Scientist: The target is a cyanobacterial protein containing a DUF4332 domain, and the binder is a 77-residue minibinder.

Target sequence: MHYKPTPHRTNQPQRKGSAPARLKSANWLLSQLPGLSEPDQAKLRSLNITTTHQLLKTAWTATAREALATQLNLHLQHVQKWVALADLARVPSVGCQYNGLLLHAGVATVERLAQLQAGQLHRQILKLQVTMMQRPDLCPNAGEIAHWIQQAKLLVVYERQP

Starting binder: MKELVKRFVELIKRSGDPKSQKKLMREFSKEIDKIERRALRALKKKGASKKERRKARKEFRYLYWLFFNALLFELSP

Predicted structure:
């Protein structure tokens, strides 16, 4: 365990039949990711990368993202954005519907999403919708955002299970 | 209506500076909002159901979503 944000973990495991094993990381076709052009999809397909899970396996580390960018003859920033979108899309309530919004708001990983408070994230997204488009009505409600964070926490907990 | 999204994304791509890009984003938002309001009013006047109007509203929200997500690769370094 490389990181432990607080030592207030209970001395009792909270695993009684309600374990979060029910939440599965969502997997998407890359054709469903926002901002991934057909030429870029074709390049990824030539490397046998057609799903978000495959992309994440291939490019999870910074070194692997650099290698992929070199292979595709693309800017590293594009590969980093695709990986961020793929990671966020693992959260079922975020998916490909809200992964781009989160990335615009400065949230690039499920781990970061899991650390945020719903009120704080709601204010960030509202500010984004107002400043970019003058459309506060486009902001998801606080309940939807709380649901994103809850699911992100479940995915992070599952990944940390011994 | 997807052609309007494509045209504004191309204009933003070619603009080259953040100030012009921000202006174009707000122009897009304004144009789609105006067209949406007119379309929904026309549907209501024709007697379209609340369900039909809600479906039309979802189509306009999808256009915003397409535009917004396309900008991830045009506005960020």
């Amino acid at each position: 365990m490389h990181y432990k944000p607080t030592p207030h973990r209970t001395n009792q495991p909270q695993r009684k039949g309600s374990a979060p094993a029910r939440l599965k990381s969502a997997n998407w076709l890359l054709s469903q990711l926002p901002g991934l052009s057909e030429p870029d999809q074709a390049k990824l397909r030539s490397l046998n990368i057609t799903t978000t899970h495959q992309l994440l396996k291939t490019a999870w580390t910074a070194t692997a993202r650099e290698a992929l960018a070199t292979q595709l003859n693309l800017h590293l920033q594009h590969v980093q954005k695709w990986v961020a979108l793929a990671d966020l899309a693992r959260v079922p309530s975020v998916g490909c519907q809200y992964n781009g919004l989160l990335l615009h708001a400065g949230v690039a990983t499920v781990e970061r999403l899991a650390q945020l408070q719903a009120g704080q994230l709601h204010r960030q997204i509202l500010k984004l919708q107002v400043t970019m488009m003058q459309r506060p009505d486009l902001c998801p409600n606080a309940g939807e955002i709380a649901h994103w964070i809850q699911q992100a926490k479940l995915l992070v907990v599952y990944e940390r299970q011994p | 209506m997807k052609e309007l999204v494509k045209r504004f994304v191309e204009l933003i791509k070619r603009s080259g500076d953040p100030k012009s890009q921000k202006k174009l984003m707000r122009e897009f938002s304004k144009e789609i909002d105006k067209i949406e309001r007119r379309a929904l009013r026309a549907l209501k006047k024709k007697g379209a159901s609340k369900k039909e109007r809600r479906k039309a509203r979802k189509e306009f929200r999808y256009l915003y979503w397409l535009f917004f997500n396309a900008l991830l690769f045009e506005l960020s370094p």

Where do they meet?

Colleague: On a mostly helical surface of the target, taking in Lys81, Leu85, the stretch from Cys96 to His104, and another from Leu128 to Pro140. The binder's second helix lies by the target's Met132, Met133 and Arg135, while its third helix and tail run from Leu138 past Gly100 to Lys81. All structures and outcomes here are computed, not measured.

Scientist: With the starting design as the reference, what's the predicted outcome of Phe68→Leu in the binder?

Colleague: An improvement. In the third helix, phenylalanine rests against the target's Met133, whereas leucine only grazes Met133 and Gln129. Its neighbours gain, though: Tyr64 hydrogen-bonds to the target's Gln129, Trp65 reaches Leu138, and Leu72 reaches Met132. The smaller side chain may let them settle closer, outweighing contacts lost from the second helix. This becomes the reference.

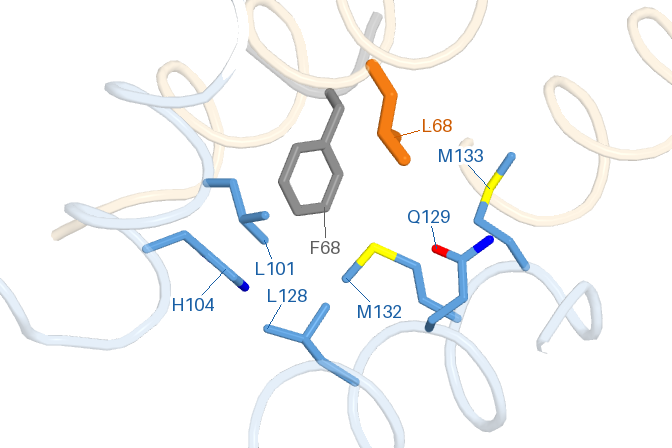
Phe68→Leu near the target's Gln129, Met132 and Met133, with the old side chain gray, the new one orange and target residues blue. Dashes in these pictures mark polar contacts in a single prediction; the text goes by what most predictions agree on, which may be fewer bonds.

Scientist: Does Leu72→Met leave predicted affinity intact?

Colleague: No, it drops. Both side chains sit against the target's Gly100, Leu101, His104 and Met132, so the contacts don't explain it. Methionine is more flexible and may cost more to hold still.

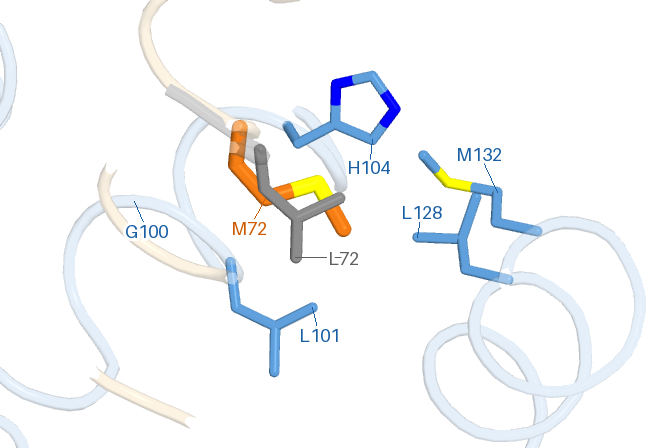
Leu72→Met among the target's Gly100, Leu101, His104 and Met132.

Scientist: If Leu66→Trp were the only difference from the reference, would modelled binding stay the same?

Colleague: No, it would decrease. Leucine just brushes the target's Cys96 and Gln97. Tryptophan presses against Cys96 and Gln32 and hydrogen-bonds to the Gln32 backbone, but the binder's Asn69 loses its bond to the target's Gly100 backbone. The large ring may nudge the helix out of place.

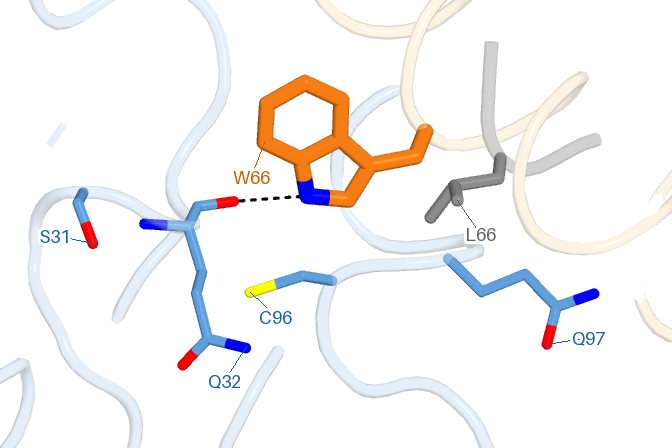
Leu66→Trp beside the target's Gln32, Cys96 and Gln97.

Scientist: What happens to predicted binding if we go with Leu72→Ile?

Colleague: It gets weaker. Isoleucine keeps the target's Gly100 and His104 but loses Leu101 and Met132, perhaps because it branches nearer the backbone. Taken with methionine, that suggests this spot needs leucine's shape as well as its hydrophobicity.

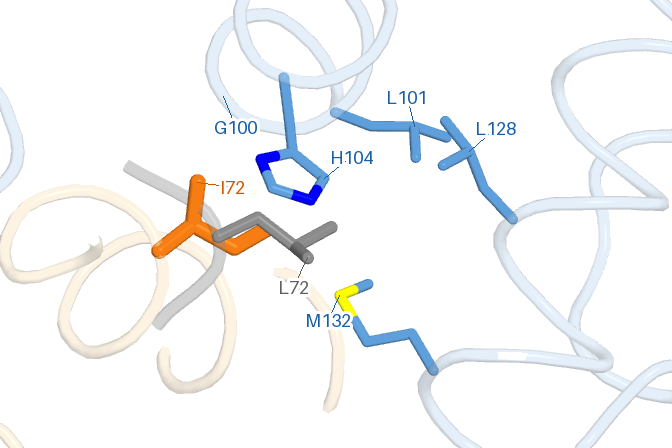
Leu72→Ile with the target's Gly100, Leu101, His104 and Met132.

Scientist: Is the Phe60→Asn variant expected to bind worse?

Colleague: Yes, worse. The ring, in the third helix, lies against the target's Leu138, while asparagine makes no lasting contact. The binder's Trp65 also stops packing there. A short polar side chain seems a poor cover for that leucine.

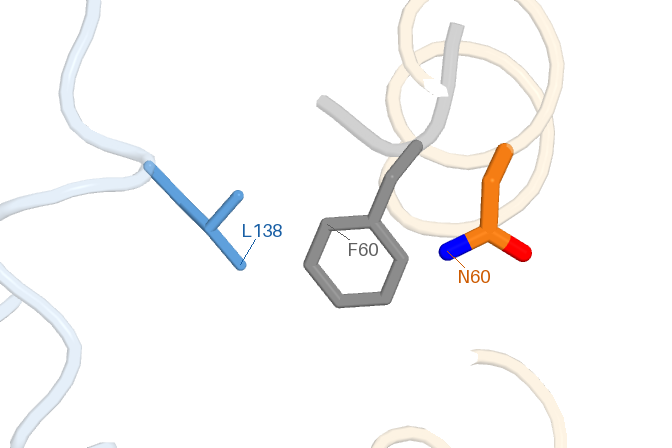
Phe60→Asn next to the target's Leu138.

Scientist: What's the computed outcome of Asn69→Tyr?

Colleague: A large reduction. Asparagine nestles against the target's Gly100, hydrogen-bonding to Asn99 and to the backbone of Cys96, Gly100 and Leu101. With tyrosine, the binder's placement is too uncertain to describe contacts. A small amide can both donate and accept hydrogen bonds in a tight space, which a bulky ring probably cannot reproduce.

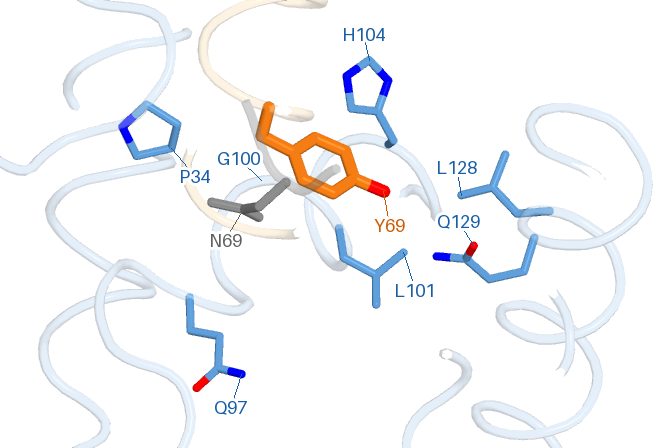
Asn69→Tyr near the target's Gln97, Gly100, Leu101 and His104.

Scientist: Does predicted affinity hold up with Phe28→Tyr?

Colleague: No, it falls. From the second helix, phenylalanine touches the target's Met133. Tyrosine doesn't stay in contact with the target, and the binder's Leu72 loses Met132. The added hydroxyl may be unwelcome beside these nonpolar methionines.

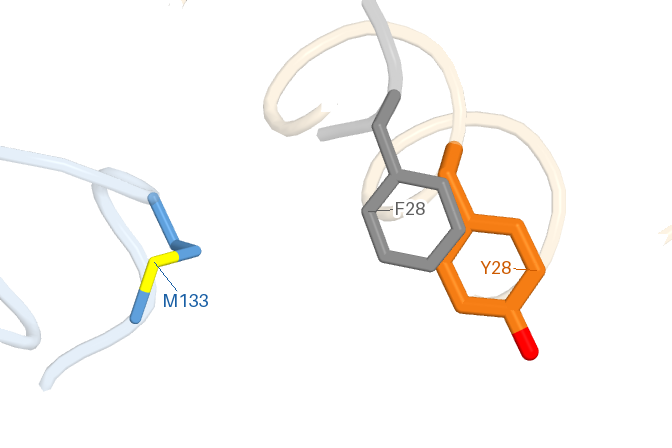
Phe28→Tyr beside the target's Met133.

Scientist: With Glu74→Thr as the only change, would modelled binding stay the same?

Colleague: No, it would decrease sharply. Neither residue has a persistent target contact, yet the binder's Asn69 stops packing against the target's Gly100, and Ser76 loses Leu103. Threonine favors helices less than glutamate does and might disturb the end of the third helix, but the contacts alone don't account for so large a drop.

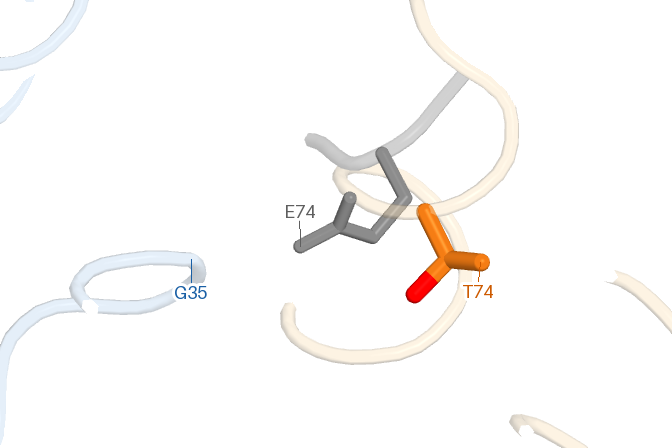
Glu74→Thr near the target's Gly35.

Scientist: What does Arg26→Val do to predicted binding?

Colleague: It weakens it. Arginine, in the second helix, only skims the target's Met132 and Gln134. Valine sits more firmly against Gln134, so the contacts offer no clear reason for the loss.

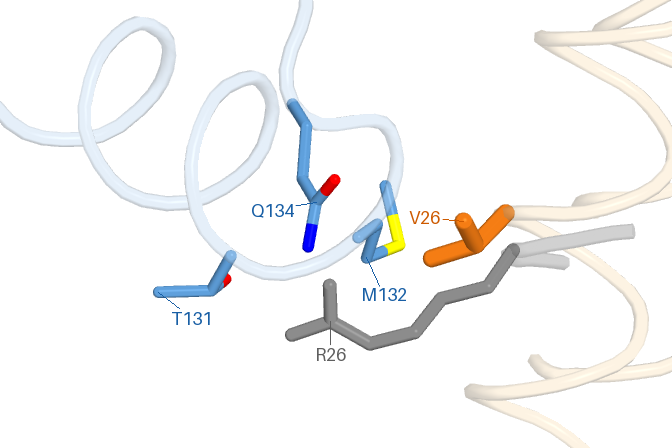
Arg26→Val by the target's Thr131, Met132 and Gln134.

Scientist: Is Arg26→Thr expected to bind worse than the reference?

Colleague: Yes. Threonine gains a hydrogen bond to the target's Met132 backbone, but the binder's Phe28, Tyr64 and Trp65 lose contacts with Met133, Gln129 and Leu138, respectively. Valine and threonine both remove a charge and branch close to the backbone, so the long, helix-friendly arginine may matter beyond what it touches.

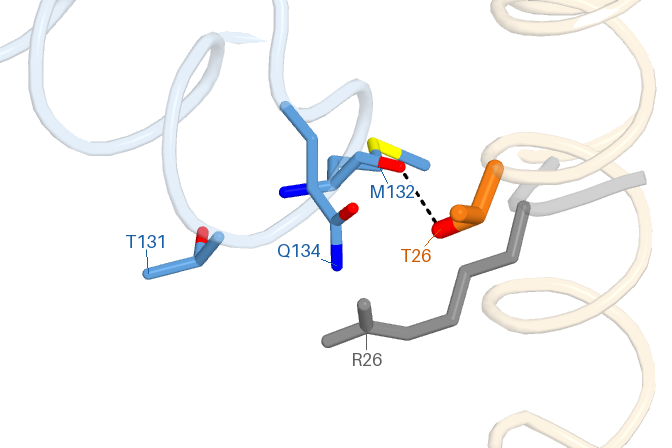
Arg26→Thr by the target's Thr131, Met132 and Gln134.

Scientist: What's the predicted outcome of Ala70→Phe?

Colleague: A reduction. Alanine, in the third helix, makes glancing contact with the target's Pro34, and phenylalanine leans fully against it. Meanwhile the binder's Phe28 loses the target's Met133, Trp65 stops packing against Leu138, and Ser76 loses Leu103. Making room for the ring may shift the whole binder.

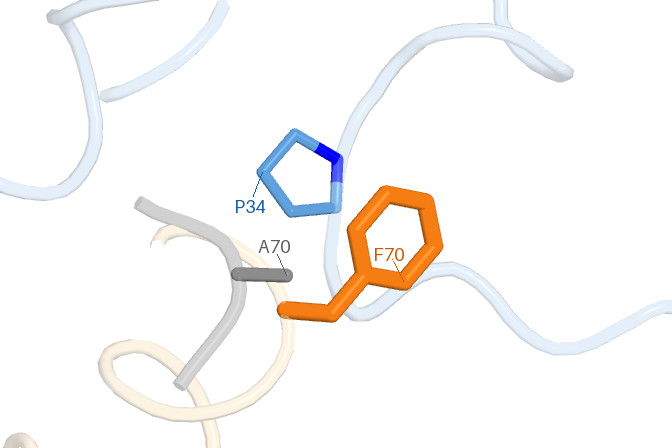
Ala70→Phe next to the target's Pro34.

Scientist: Does Ser29→Trp preserve computed affinity?

Colleague: No, it drops. Serine, in the second helix, touches the target's Met133 and hydrogen-bonds to its backbone. Tryptophan spreads over Met133 and Arg135 but gives up that bond, and the salt bridge between the binder's Glu36 and Arg135 goes too. A small hydroxyl seems better suited to so close an approach.

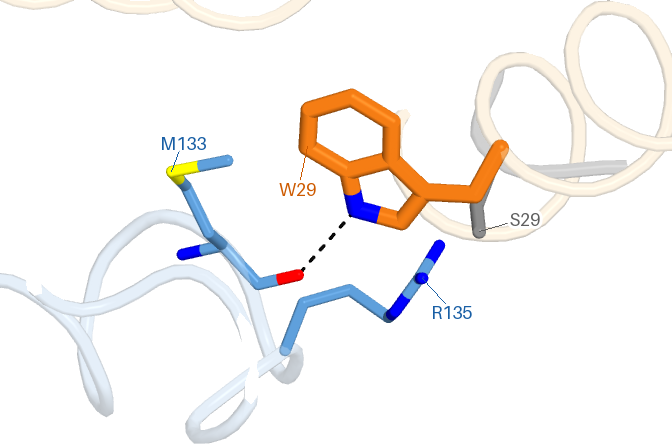
Ser29→Trp by the target's Met133 and Arg135, with the old binder laid onto the new pose.

Scientist: If Phe28→Gln were the only difference, would predicted binding be unchanged?

Colleague: No, it would decrease. Like tyrosine, glutamine fails to keep hold of the target's Met133. Both replacements are more polar than phenylalanine, which suggests that this position wants a nonpolar side chain.

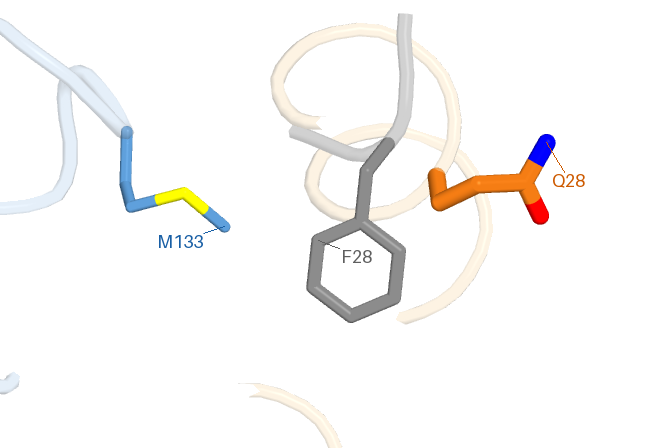
Phe28→Gln beside the target's Met133.

Scientist: What happens to modelled binding with Glu36→Lys?

Colleague: It gets weaker. Glutamate, in the second helix, forms a salt bridge with the target's Arg135, whereas lysine puts a positive charge next to it. Repulsion probably explains why the binder's Phe28 and Ser29 also come away from the target's Met133.

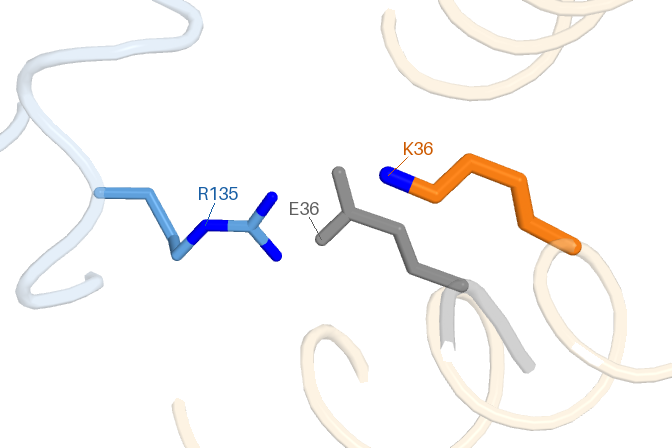
Glu36→Lys near the target's Arg135.

Scientist: Is the Phe73→Tyr variant predicted to bind worse?

Colleague: No, better. Near the end of the third helix, phenylalanine lies against the target's Pro34, Gly35, Lys81 and Leu85. Tyrosine keeps those, adds Leu103, and hydrogen-bonds to Lys81 through its own backbone. The gain may come from a snugger seating of the ring, since that bond doesn't involve the hydroxyl. The reference now carries Leu68 and Tyr73.

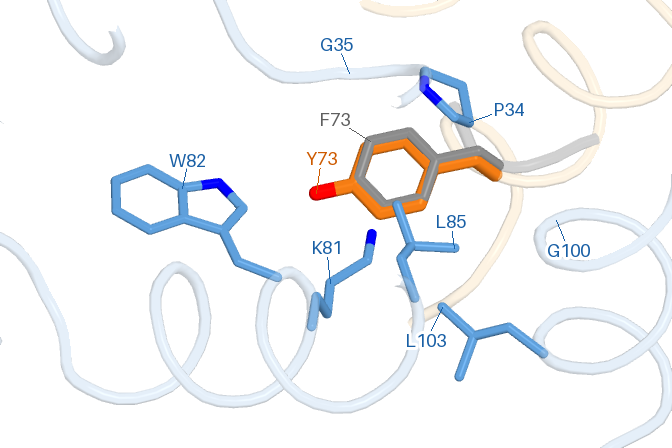
Phe73→Tyr among the target's Pro34, Gly35, Lys81, Leu85 and Leu103.

Scientist: What's the computed outcome of Leu63→Thr?

Colleague: An improvement. Neither side chain at this third-helix position stays in touch with the target, so contacts don't explain it. The effect may act through the binder's own structure. Thr63 joins Leu68 and Tyr73 in the reference.

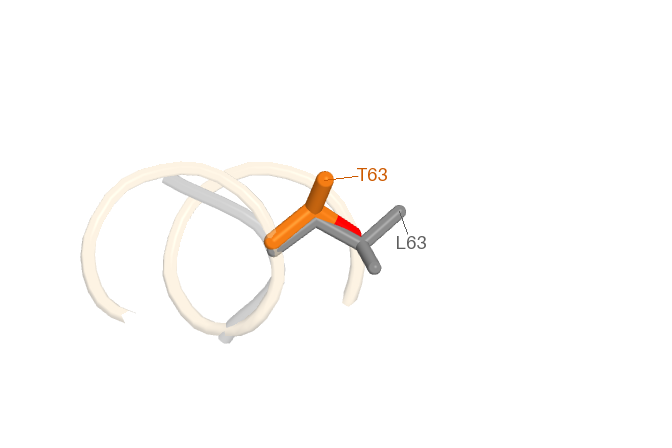
Leu63→Thr, with no target residue close enough to be drawn.

Scientist: Does Trp65→Val leave predicted affinity intact?

Colleague: No, it drops steeply. Tryptophan spans the target's Gln97, Tyr98, Leu101, Gln129 and Pro140, and hydrogen-bonds to the Leu138 backbone. Valine reaches only Gln97 and Tyr98. The binder's Tyr64 also loses its bond to the target's Gln129, and Glu36 its salt bridge. The big ring appears to brace the surrounding interface.

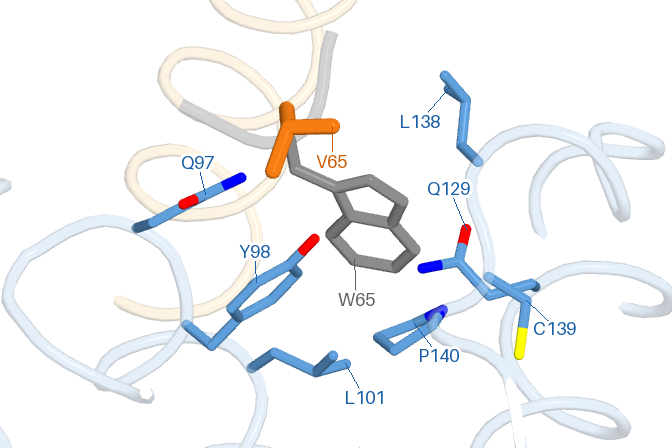
Trp65→Val with the target's Gln97, Tyr98, Leu101, Gln129, Leu138 and Pro140.

Scientist: If Trp65→Ala were the sole change, would modelled binding stay the same?

Colleague: No, it would decrease, though less than with valine. Alanine likewise keeps only the target's Gln97 and Tyr98. Losing the ring probably hurts both variants, but size can't explain their order. Alanine may simply suit the helix better.

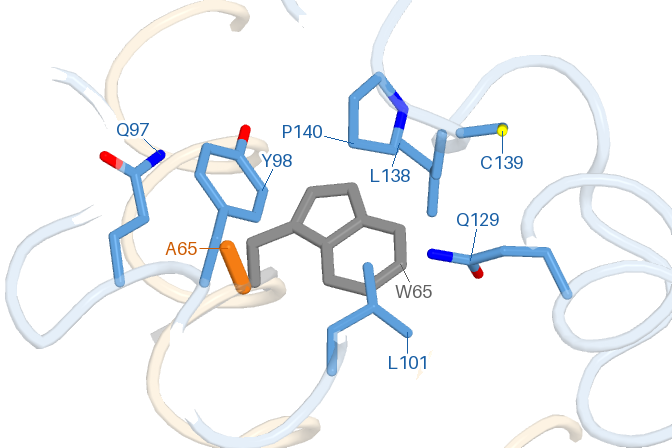
Trp65→Ala with the target's Gln97, Tyr98, Leu101, Gln129, Leu138 and Pro140.

Scientist: What happens to predicted binding if we go with Lys50→Glu?

Colleague: Nothing much, it's roughly unchanged. This third-helix position makes no sustained target contact with either charge, which probably explains the tolerance. The binder's Leu72 loses a backbone hydrogen bond to the target's His104, with little apparent cost. The reference keeps lysine.

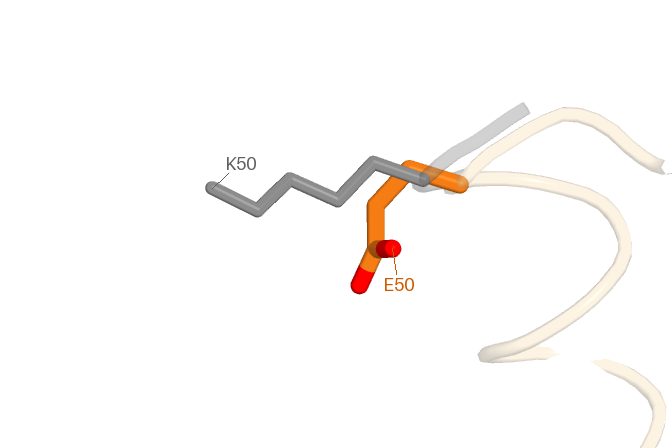
Lys50→Glu, with no target residue close enough to be drawn.

Scientist: Which design comes out best overall?

Colleague: The one combining Phe68→Leu, Phe73→Tyr and Leu63→Thr. It is predicted to bind far better than the starting design, and its interface is modelled with confidence.

Final binder: MKELVKRFVELIKRSGDPKSQKKLMREFSKEIDKIERRALRALKKKGASKKERRKARKEFRYTYWLFLNALLYELSP

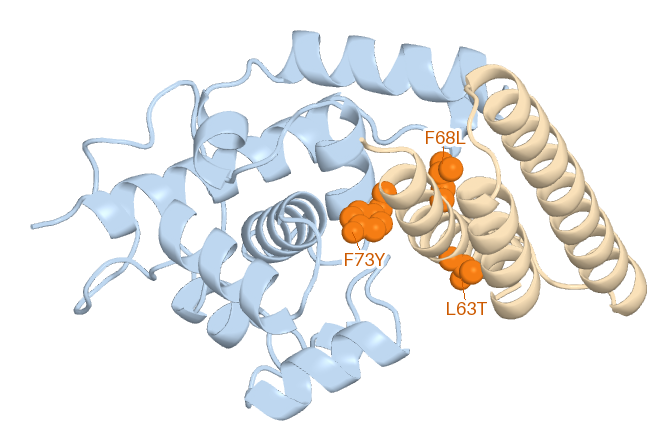
The whole final complex, with the target pale blue, the binder pale orange and the side chains that differ from the start as orange spheres.

Scientist: So what does this target want from a binder?

Colleague: The predictions favor an interface centered on the binder's third helix. Trp65 supplies a large ring bridging the target's Tyr98, Gln129 and Pro140, and Asn69 a compact amide bonded to the backbone around Gly100. Around them, the binder does best with Phe60 over the target's Leu138, Leu68 beside Met133, Leu72 against Leu101 and Met132, and Tyr73 between Pro34 and Lys81.

On the second helix, they favor nonpolar Phe28 and small, hydrogen-bonding Ser29 at the target's Met133, with acidic Glu36 facing Arg135. The binder's Arg26, Thr63 and Glu74 are also preferred, despite little or no direct contact.

They argue against shrinking Trp65, putting large rings at binder positions 29, 66, 69 or 70, adding polarity at 28 or 60, and placing a positive charge by the target's Arg135. A new contact often comes with the loss of others, so each mutation is best judged across the whole interface.